Q: What is the target, and where does the binder sit?

A: It is a DUF2283 domain-containing protein from a Euryarchaeota archaeon. The binder, a helical miniprotein of 66 residues, lies against helices and loops bearing both hydrophobic and acidic side chains. All structures and outcomes here come from comparing computed models, not from measurements.

Q: The target sequence is: MMVWIELEDVVQLRIRMLLEIKPGLDIEYSIQEGNWALLTLKDGSRLIGFEFLESSDSWTRPDALLQYYEPADDGFYVGIIIPSSVLEDFKDMIFSIEEFPVTLLTYEDINIEGLVTV

The starting binder is: NPPLTPEEKRRLKLLEKLLKKIGRKHKVSEEITDVIADFIIEYVKEHGISSWDAVKLMLAIIKAIQ

Backbone model:
Amino acid sequence: MMVWIELEDVVQLRIRMLLEIKPGLDIEYSIQEGNWALLTLKDGSRLIGFEFLESSDSWTRPDALLQYYEPADDGFYVGIIIPSSVLEDFKDMIFSIEEFPVTLLTYEDINIEGLVTV
Amino acid sequence: NPPLTPEEKRRLKLLEKLLKKIGRKHKVSEEITDVIADFIIEYVKEHGISSWDAVKLMLAIIKAIQ
């Protein structure tokens, strides 16, 4: 039973969750070619980091790994949100690198199932 | 042979840094790691493979020499 979920809806859900955790966050987002989104997180004027909201295929783009690595290497928070269906393939790729300092979340972790069932 | 743009140079430098970090974590000597990373960077320049494929290639070479 697959339900069609637009990327914009997932972005808005994630923004709501982030604001519940820390109400003062400034969150900007942009929808990117290739069906993924970039969220930029600031606390006042201070850049905290980024979240990469990926779809089933977008994470395989040529520069994805470097897009994650660069801000993480600079010491920023990097979150990567992926569909649960690709989690194992993604973990196999990232885990093989060791000490890749990113936070990995699934659509289930951001309660996308609640949207589908409610 | 056109020169690399500043953006291409930056991305290749970042990829090289990541490849060297991988060599270090897998306990490959610095000398061998540098040779492998240089080879992979030249391969990326010539064939335009993804960063995912470059890392997979690094890991495959490390496995082959151990």
């Amino acid at each position: 039973m697959m339900v069609w979920i637009e990327l914009e809806d997932v972005v808005q859900l994630r923004i709501r969750m982030l604001l519940e955790i820390k109400p003062g966050l400034d969150i900007e987002y942009s929808i990117q070619e290739g069906n993924w989104a970039l969220l930029t997180l600031k606390d006042g004027s201070r850049l905290i980091g980024f979240e990469f909201l990926e779809s089933s295929d977008s994470w395989t783009r040529p520069d994805a790994l470097l897009q994650y690595y660069e801000p993480a290497d600079d010491g920023f928070y990097v979150g990567i949100i992926i569909p649960s269906s690709v989690l194992e393939d993604f973990k196999d790729m990232i885990f093989s690198i060791e000490e890749f300092p990113v936070t990995l979340l699934t659509y289930e972790d951001i309660n996308i199932e609640g949207l589908v069932t409610v | 042979n056109p020169p690399l743009t500043p953006e291409e140079k930056r991305r290749l430098k970042l990829l090289e840094k990541l490849l060297k970090k991988i060599g270090r974590k897998h306990k490959v000597s610095e000398e061998i790691t540098d040779v492998i990373a240089d080879f992979i960077i030249e391969y990326v320049k010539e064939h335009g493979i993804s960063s995912w494929d470059a890392v997979k290639l690094m890991l495959a070479i490390i496995k082959a020499i151990q």

What does the mutant with Leu18Phe and Trp52Phe do?

A: Binder Leu18 touches target Leu65 and Tyr69. Binder Trp52 hydrogen-bonds to the target's Trp59 backbone, in a pocket including Leu65, Tyr68, Phe90, Met93 and Ile94. Predicted affinity falls sharply, and no reliable pose emerges. Phenylalanine cannot donate that hydrogen bond, though either replacement could be responsible.

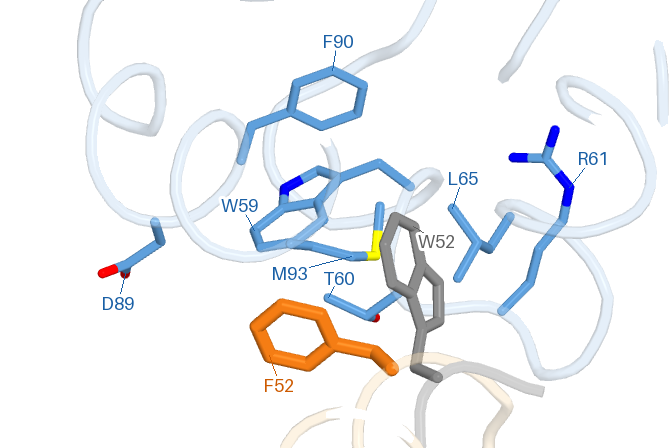
Trp52Phe near target Trp59, Phe90 and Met93, with the old side chain gray, the new orange and target residues blue. The close-ups each come from a single predicted structure, whose polar contacts are dashed; only those that persist from model to model count as bonds in the text.

Q: What about Arg11Tyr with Ala64Lys?

A: Binder Arg11 forms a salt bridge with target Asp63; binder Ala64 makes no lasting contact. This mutant scores below the incumbent, the best design so far. The tyrosine rests against target Leu66, probably a poor trade for the charge pair.

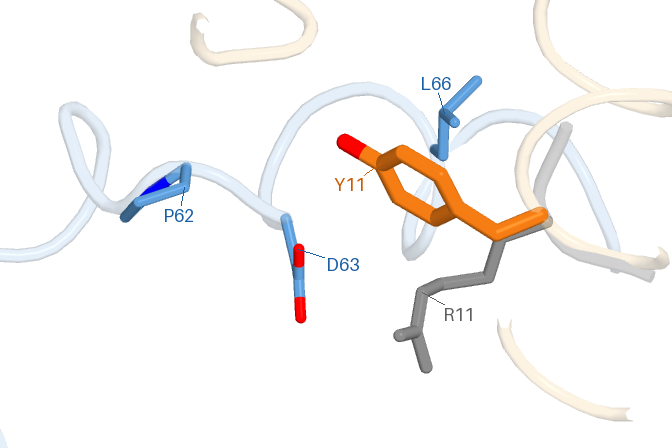
Arg11Tyr beside target Pro62, Asp63 and Leu66.

Q: And His26Asp with Trp52Leu?

A: Binder His26 grazes target Ser96, while Trp52 fills its pocket. Predicted affinity decreases greatly. The aspartate finds no partner, and the leucine keeps only target Leu65 and Met93, suggesting an underfilled pocket.

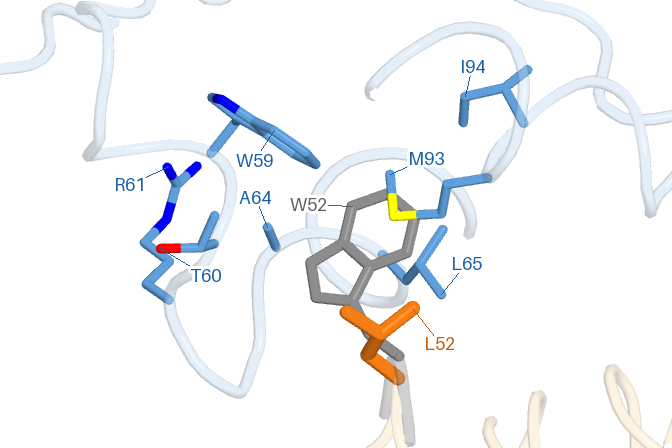
Trp52Leu among target Trp59, Leu65 and Met93.

Q: How do Arg10Gln and Leu14Arg fare?

A: Binder Arg10 pairs with target Glu70, and Leu14 lies against target Leu66, Tyr69 and Glu70. The combination is predicted to be strongly deleterious, with no dependable pose. Removing a salt bridge while putting charge on a largely hydrophobic patch may explain it.

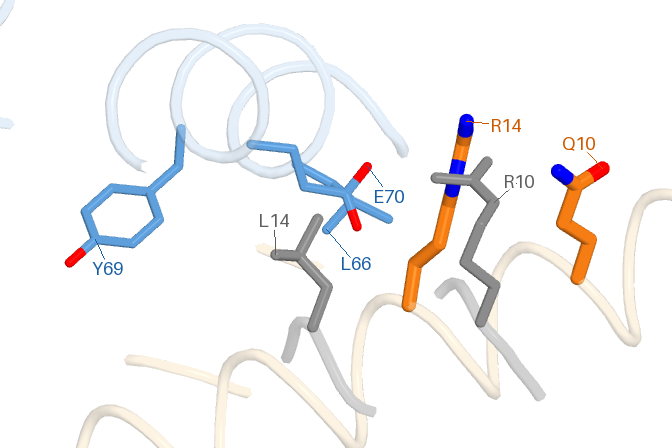
Arg10Gln and Leu14Arg near target Leu66, Tyr69 and Glu70.

Q: What follows from Leu18Trp with Leu59Ile?

A: Binder Leu18 meets target Leu65 and Tyr69, and binder Leu59 meets target Ser96. The mutant scores far below the incumbent and cannot be placed with confidence. Tryptophan, like phenylalanine earlier, may be too bulky at position 18.

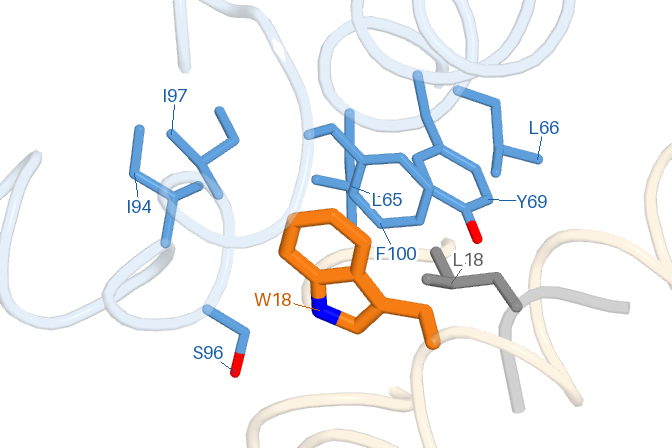
Leu18Trp amid target Leu65, Tyr69 and Ile97.

Q: And Lys17Leu with Lys56Tyr?

A: Binder Lys17 pairs with target Asp73, and Lys56 leans on target Met93. Predicted affinity falls. The leucine has no steady contact, while the tyrosine retains Met93. Losing a polar contact at 17 may matter, but the effects are not separated.

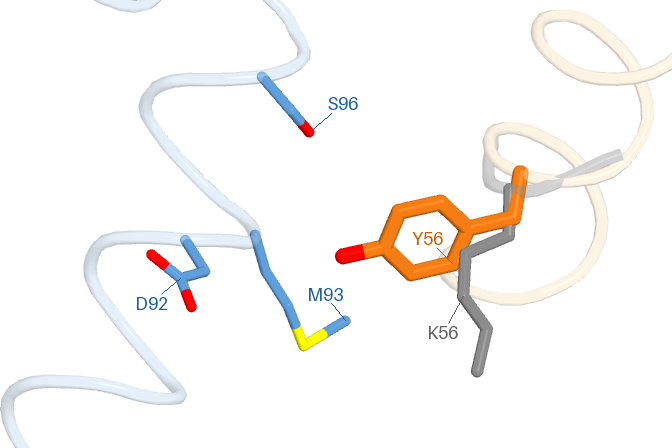
Lys56Tyr beside target Asp92, Met93 and Ser96.

Q: What if Lys56Tyr comes with Leu18Ala?

A: The original side chains touch target Met93 from position 56, and target Leu65 and Tyr69 from 18. Predicted affinity decreases. Alanine reaches only Tyr69, and binder Val55 loses target Leu65 and Ile97. The hydrophobic packing probably loosens, although the tyrosine, still on Met93, may contribute.

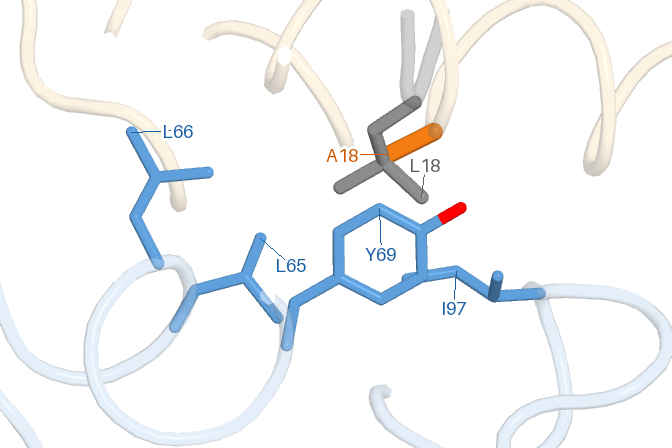
Leu18Ala facing target Leu65, Tyr69 and Ile97.

Q: What do Ile22Trp and Ser51Trp do?

A: Binder Ile22 touches target Ile97. Ser51 touches target Leu66 and shares a backbone hydrogen bond with target Pro62. Predicted affinity falls steeply, leaving no trustworthy pose. These large rings plausibly keep the surfaces from meeting.

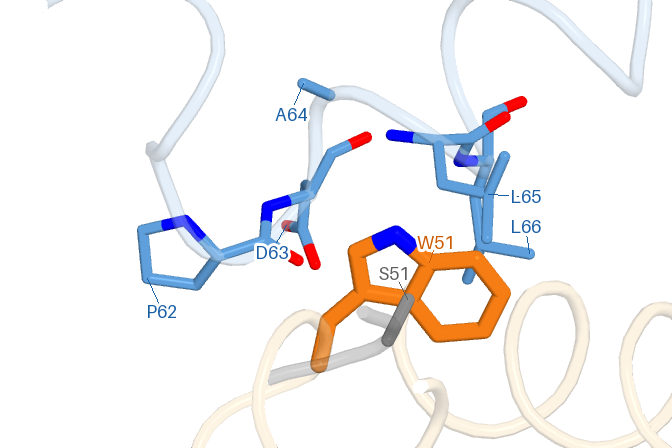
Ser51Trp laid onto the earlier design's pose, near target Pro62, Leu65 and Leu66.

Q: How about Arg11Ile with Ser51Asp?

A: Binder Arg11 holds target Asp63, and Ser51 bonds to the target's Pro62 backbone. This scores far below the incumbent. Both new residues merely touch Pro62, and the binder shifts, pulling its Leu14 off target Tyr69 and Glu70. Losing both polar links probably lets it slide.

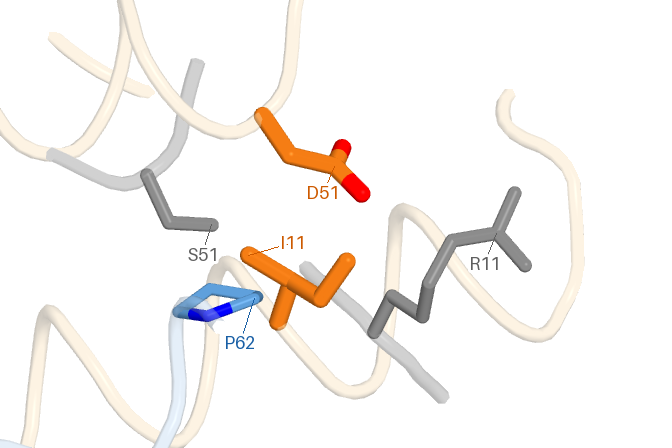
Arg11Ile and Ser51Asp by target Pro62, with the old binder laid onto the new pose.

Q: And Trp52His with Lys56Arg?

A: Binder Trp52 occupies the pocket, and Lys56 touches target Met93. The pair is predicted to be deleterious. Histidine keeps only Met93, and arginine just brushes target Asp92. The smaller ring seems unable to span the pocket.

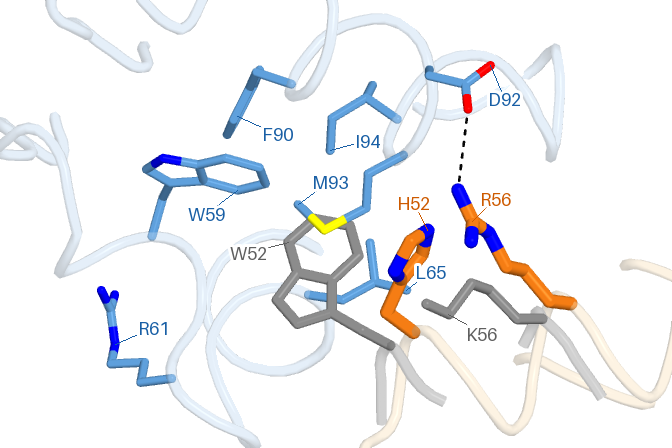
Trp52His and Lys56Arg near target Trp59, Asp92 and Met93.

Q: What about Trp52Ile with Lys56Met?

A: Both original residues touch target Met93, with tryptophan also bonding to target Trp59. Predicted affinity decreases sharply. Isoleucine reaches only target Thr60 and Met93, and the new methionine makes no stable contact. Poor pocket filling is again the likely cause.

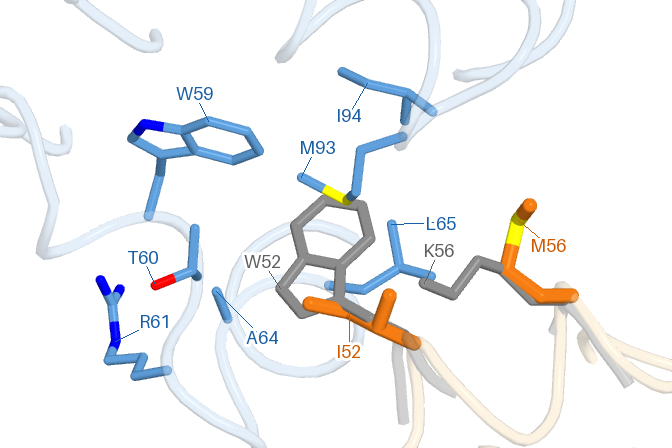
Trp52Ile and Lys56Met near target Trp59, Thr60 and Met93.

Q: How do Arg11Lys and Ser51Ala fare?

A: Binder Arg11 pairs with target Asp63, while Ser51 meets target Pro62 and Leu66. Predicted affinity rises, and this mutant becomes the incumbent. Lysine keeps the salt bridge and also lies against Asp63. Alanine keeps the backbone bond and adds target Leu65, whose hydrophobic surface may prefer it to serine. Either replacement could supply the gain.

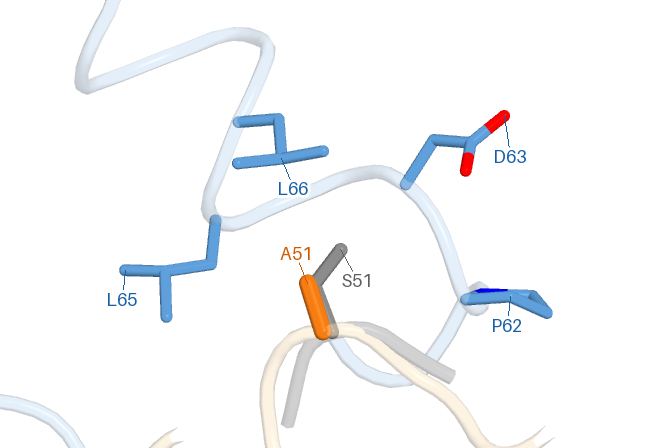
Ser51Ala beside target Pro62, Leu65 and Leu66.

Q: What happens on adding Leu18Ile and Ile32Thr?

A: Binder Leu18 touches target Leu65 and Tyr69; Ile32, on the binder's second helix, has no regular target contact. Predicted affinity increases, and both are carried forward. Isoleucine adds target Ile97, while threonine stays uninvolved. Binder Lys21 gains target Tyr69 and Asp73, though binder Leu14 and Leu15 ease off target Leu66. Different branching at the same size may fit better at 18.

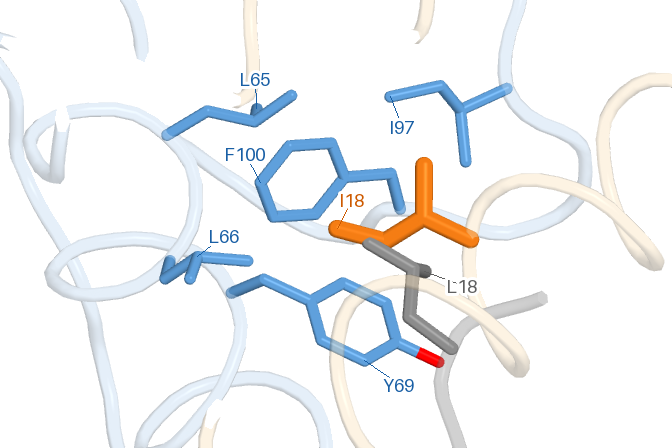
Leu18Ile among target Leu65, Tyr69 and Ile97.

Q: And Lys11Ile with Leu14Val?

A: Binder Lys11 pairs with target Asp63 and touches target Leu66; Leu14 touches target Tyr69 and Glu70. The mutant scores below the incumbent. Both new residues meet Leu66, but Asp63 and Glu70 are released, and binder Ala51 loses its bond to target Pro62. Hydrophobic contact apparently cannot replace those links.

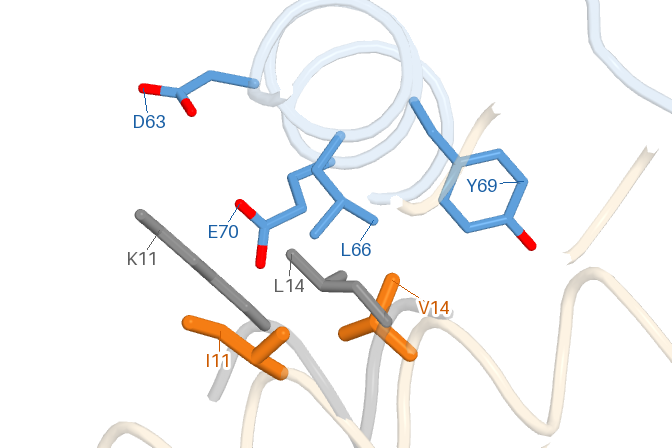
Lys11Ile and Leu14Val near target Asp63, Leu66, Tyr69 and Glu70.

Q: What do Leu15Phe and Lys17Arg do?

A: Binder Leu15 only skims target Leu66, while Lys17 touches target Tyr69 and pairs with target Asp73. They are predicted to be strongly deleterious. Phenylalanine settles against Leu66, arginine keeps only the salt bridge, and binder Lys11 loses packing against target Asp63. These modest changes do not explain so large a drop.

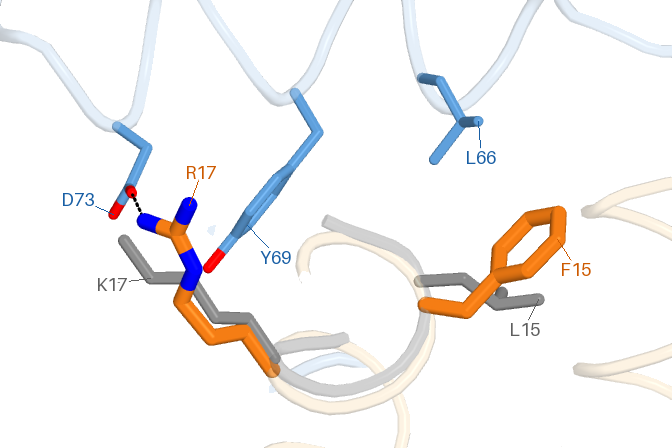
Leu15Phe and Lys17Arg beside target Leu66, Tyr69 and Asp73.

Q: And Leu15Val with Lys17Tyr?

A: Again, the leucine grazes target Leu66 and the lysine engages target Tyr69 and Asp73. Predicted affinity falls a long way. Valine touches Leu66 and tyrosine touches Tyr69, but binder positions 17 and 21 both lose their salt bridges to Asp73, which may account for part of the cost.

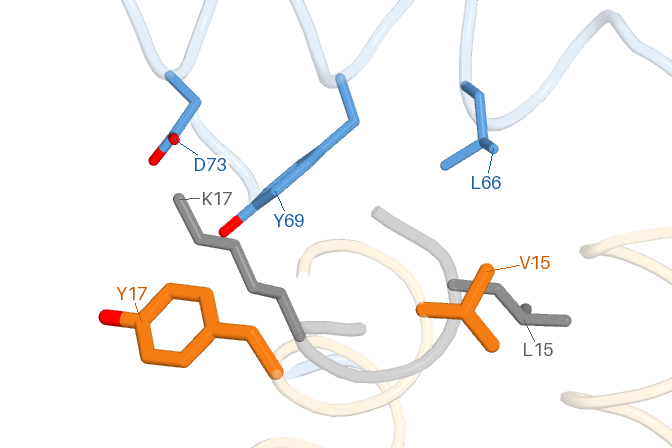
Leu15Val and Lys17Tyr beside target Leu66, Tyr69 and Asp73.

Q: How about Lys11Gly with Leu14Phe?

A: Binder Lys11 engages target Asp63 and Leu66, and Leu14 rests on target Tyr69 and Glu70. This scores far below the incumbent. Glycine gives up the salt bridge and may weaken the helix. Phenylalanine extends to target Asp73, possibly displacing binder Lys21, which loses its bonds to target Tyr69 and Asp73.

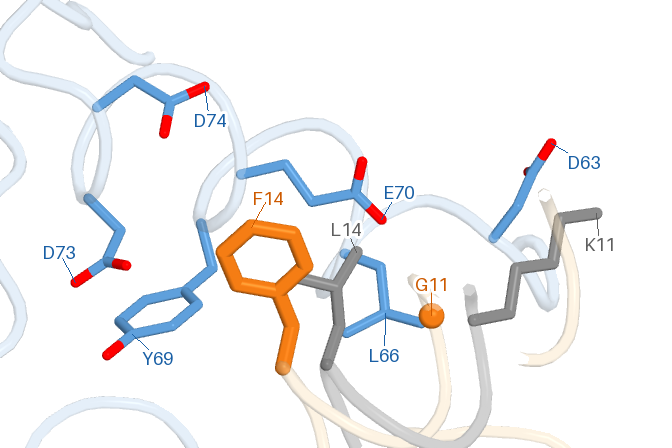
Lys11Gly and Leu14Phe near target Asp63, Tyr69, Glu70 and Asp73.

Q: What about Arg10His with Lys17Glu?

A: Binder Arg10 pairs with target Glu70; Lys17 pairs with target Asp73 and touches target Tyr69. The combination is predicted to be beneficial and becomes the incumbent. Histidine lies against Glu70 and hydrogen-bonds to it, and glutamate does likewise with Tyr69. These contacts may outweigh the lost salt bridges and the glutamate's repulsion from nearby Asp73, though neither replacement is tested alone.

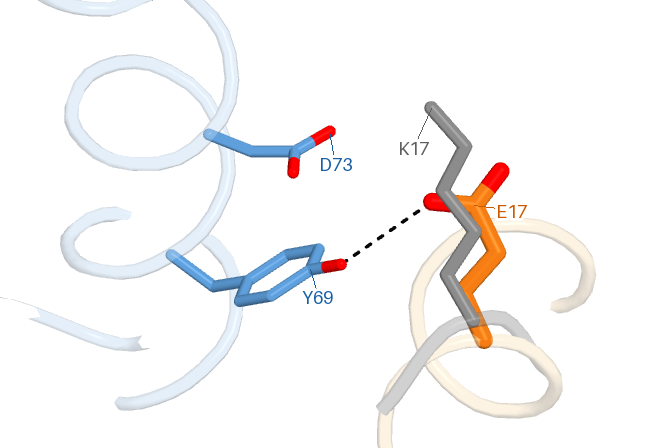
Lys17Glu beside target Tyr69 and Asp73.

Q: Which design is best overall?

A: The one carrying Arg10His, Arg11Lys, Lys17Glu, Leu18Ile, Ile32Thr and Ser51Ala. Its predicted affinity is far above the start's, and its interface is modelled confidently. Its sequence is: NPPLTPEEKHKLKLLEEILKKIGRKHKVSEETTDVIADFIIEYVKEHGISAWDAVKLMLAIIKAIQ

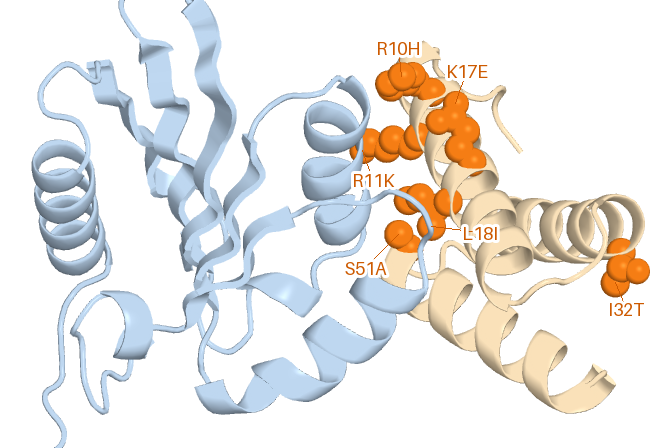
The final complex, with the target pale blue, the binder pale orange and side chains differing from the start as orange spheres.

Q: What does this target want from a binder?

A: The predictions favor tryptophan at binder position 52, filling the hydrophobic pocket and bonding to the target's Trp59 backbone. Beside it, they favor a small residue such as alanine at 51, with its backbone bonded to target Pro62. On the binder's first helix, they favor medium aliphatic side chains around target Tyr69: leucine at 14 and isoleucine at 18.

Around that core, they favor a positive charge at 11 for target Asp63, Lys21 within reach of target Asp73, and hydrogen-bonding partners at 10 and 17 for target Glu70 and Tyr69. Not every salt bridge needs preserving.

They disfavor smaller residues at 52, aromatic rings or alanine at 18, bulk or negative charge at 51, uncharged residues at 11, and the replacements tried for Leu14 and Leu15. Because replacements come in pairs, each of these preferences remains an inference.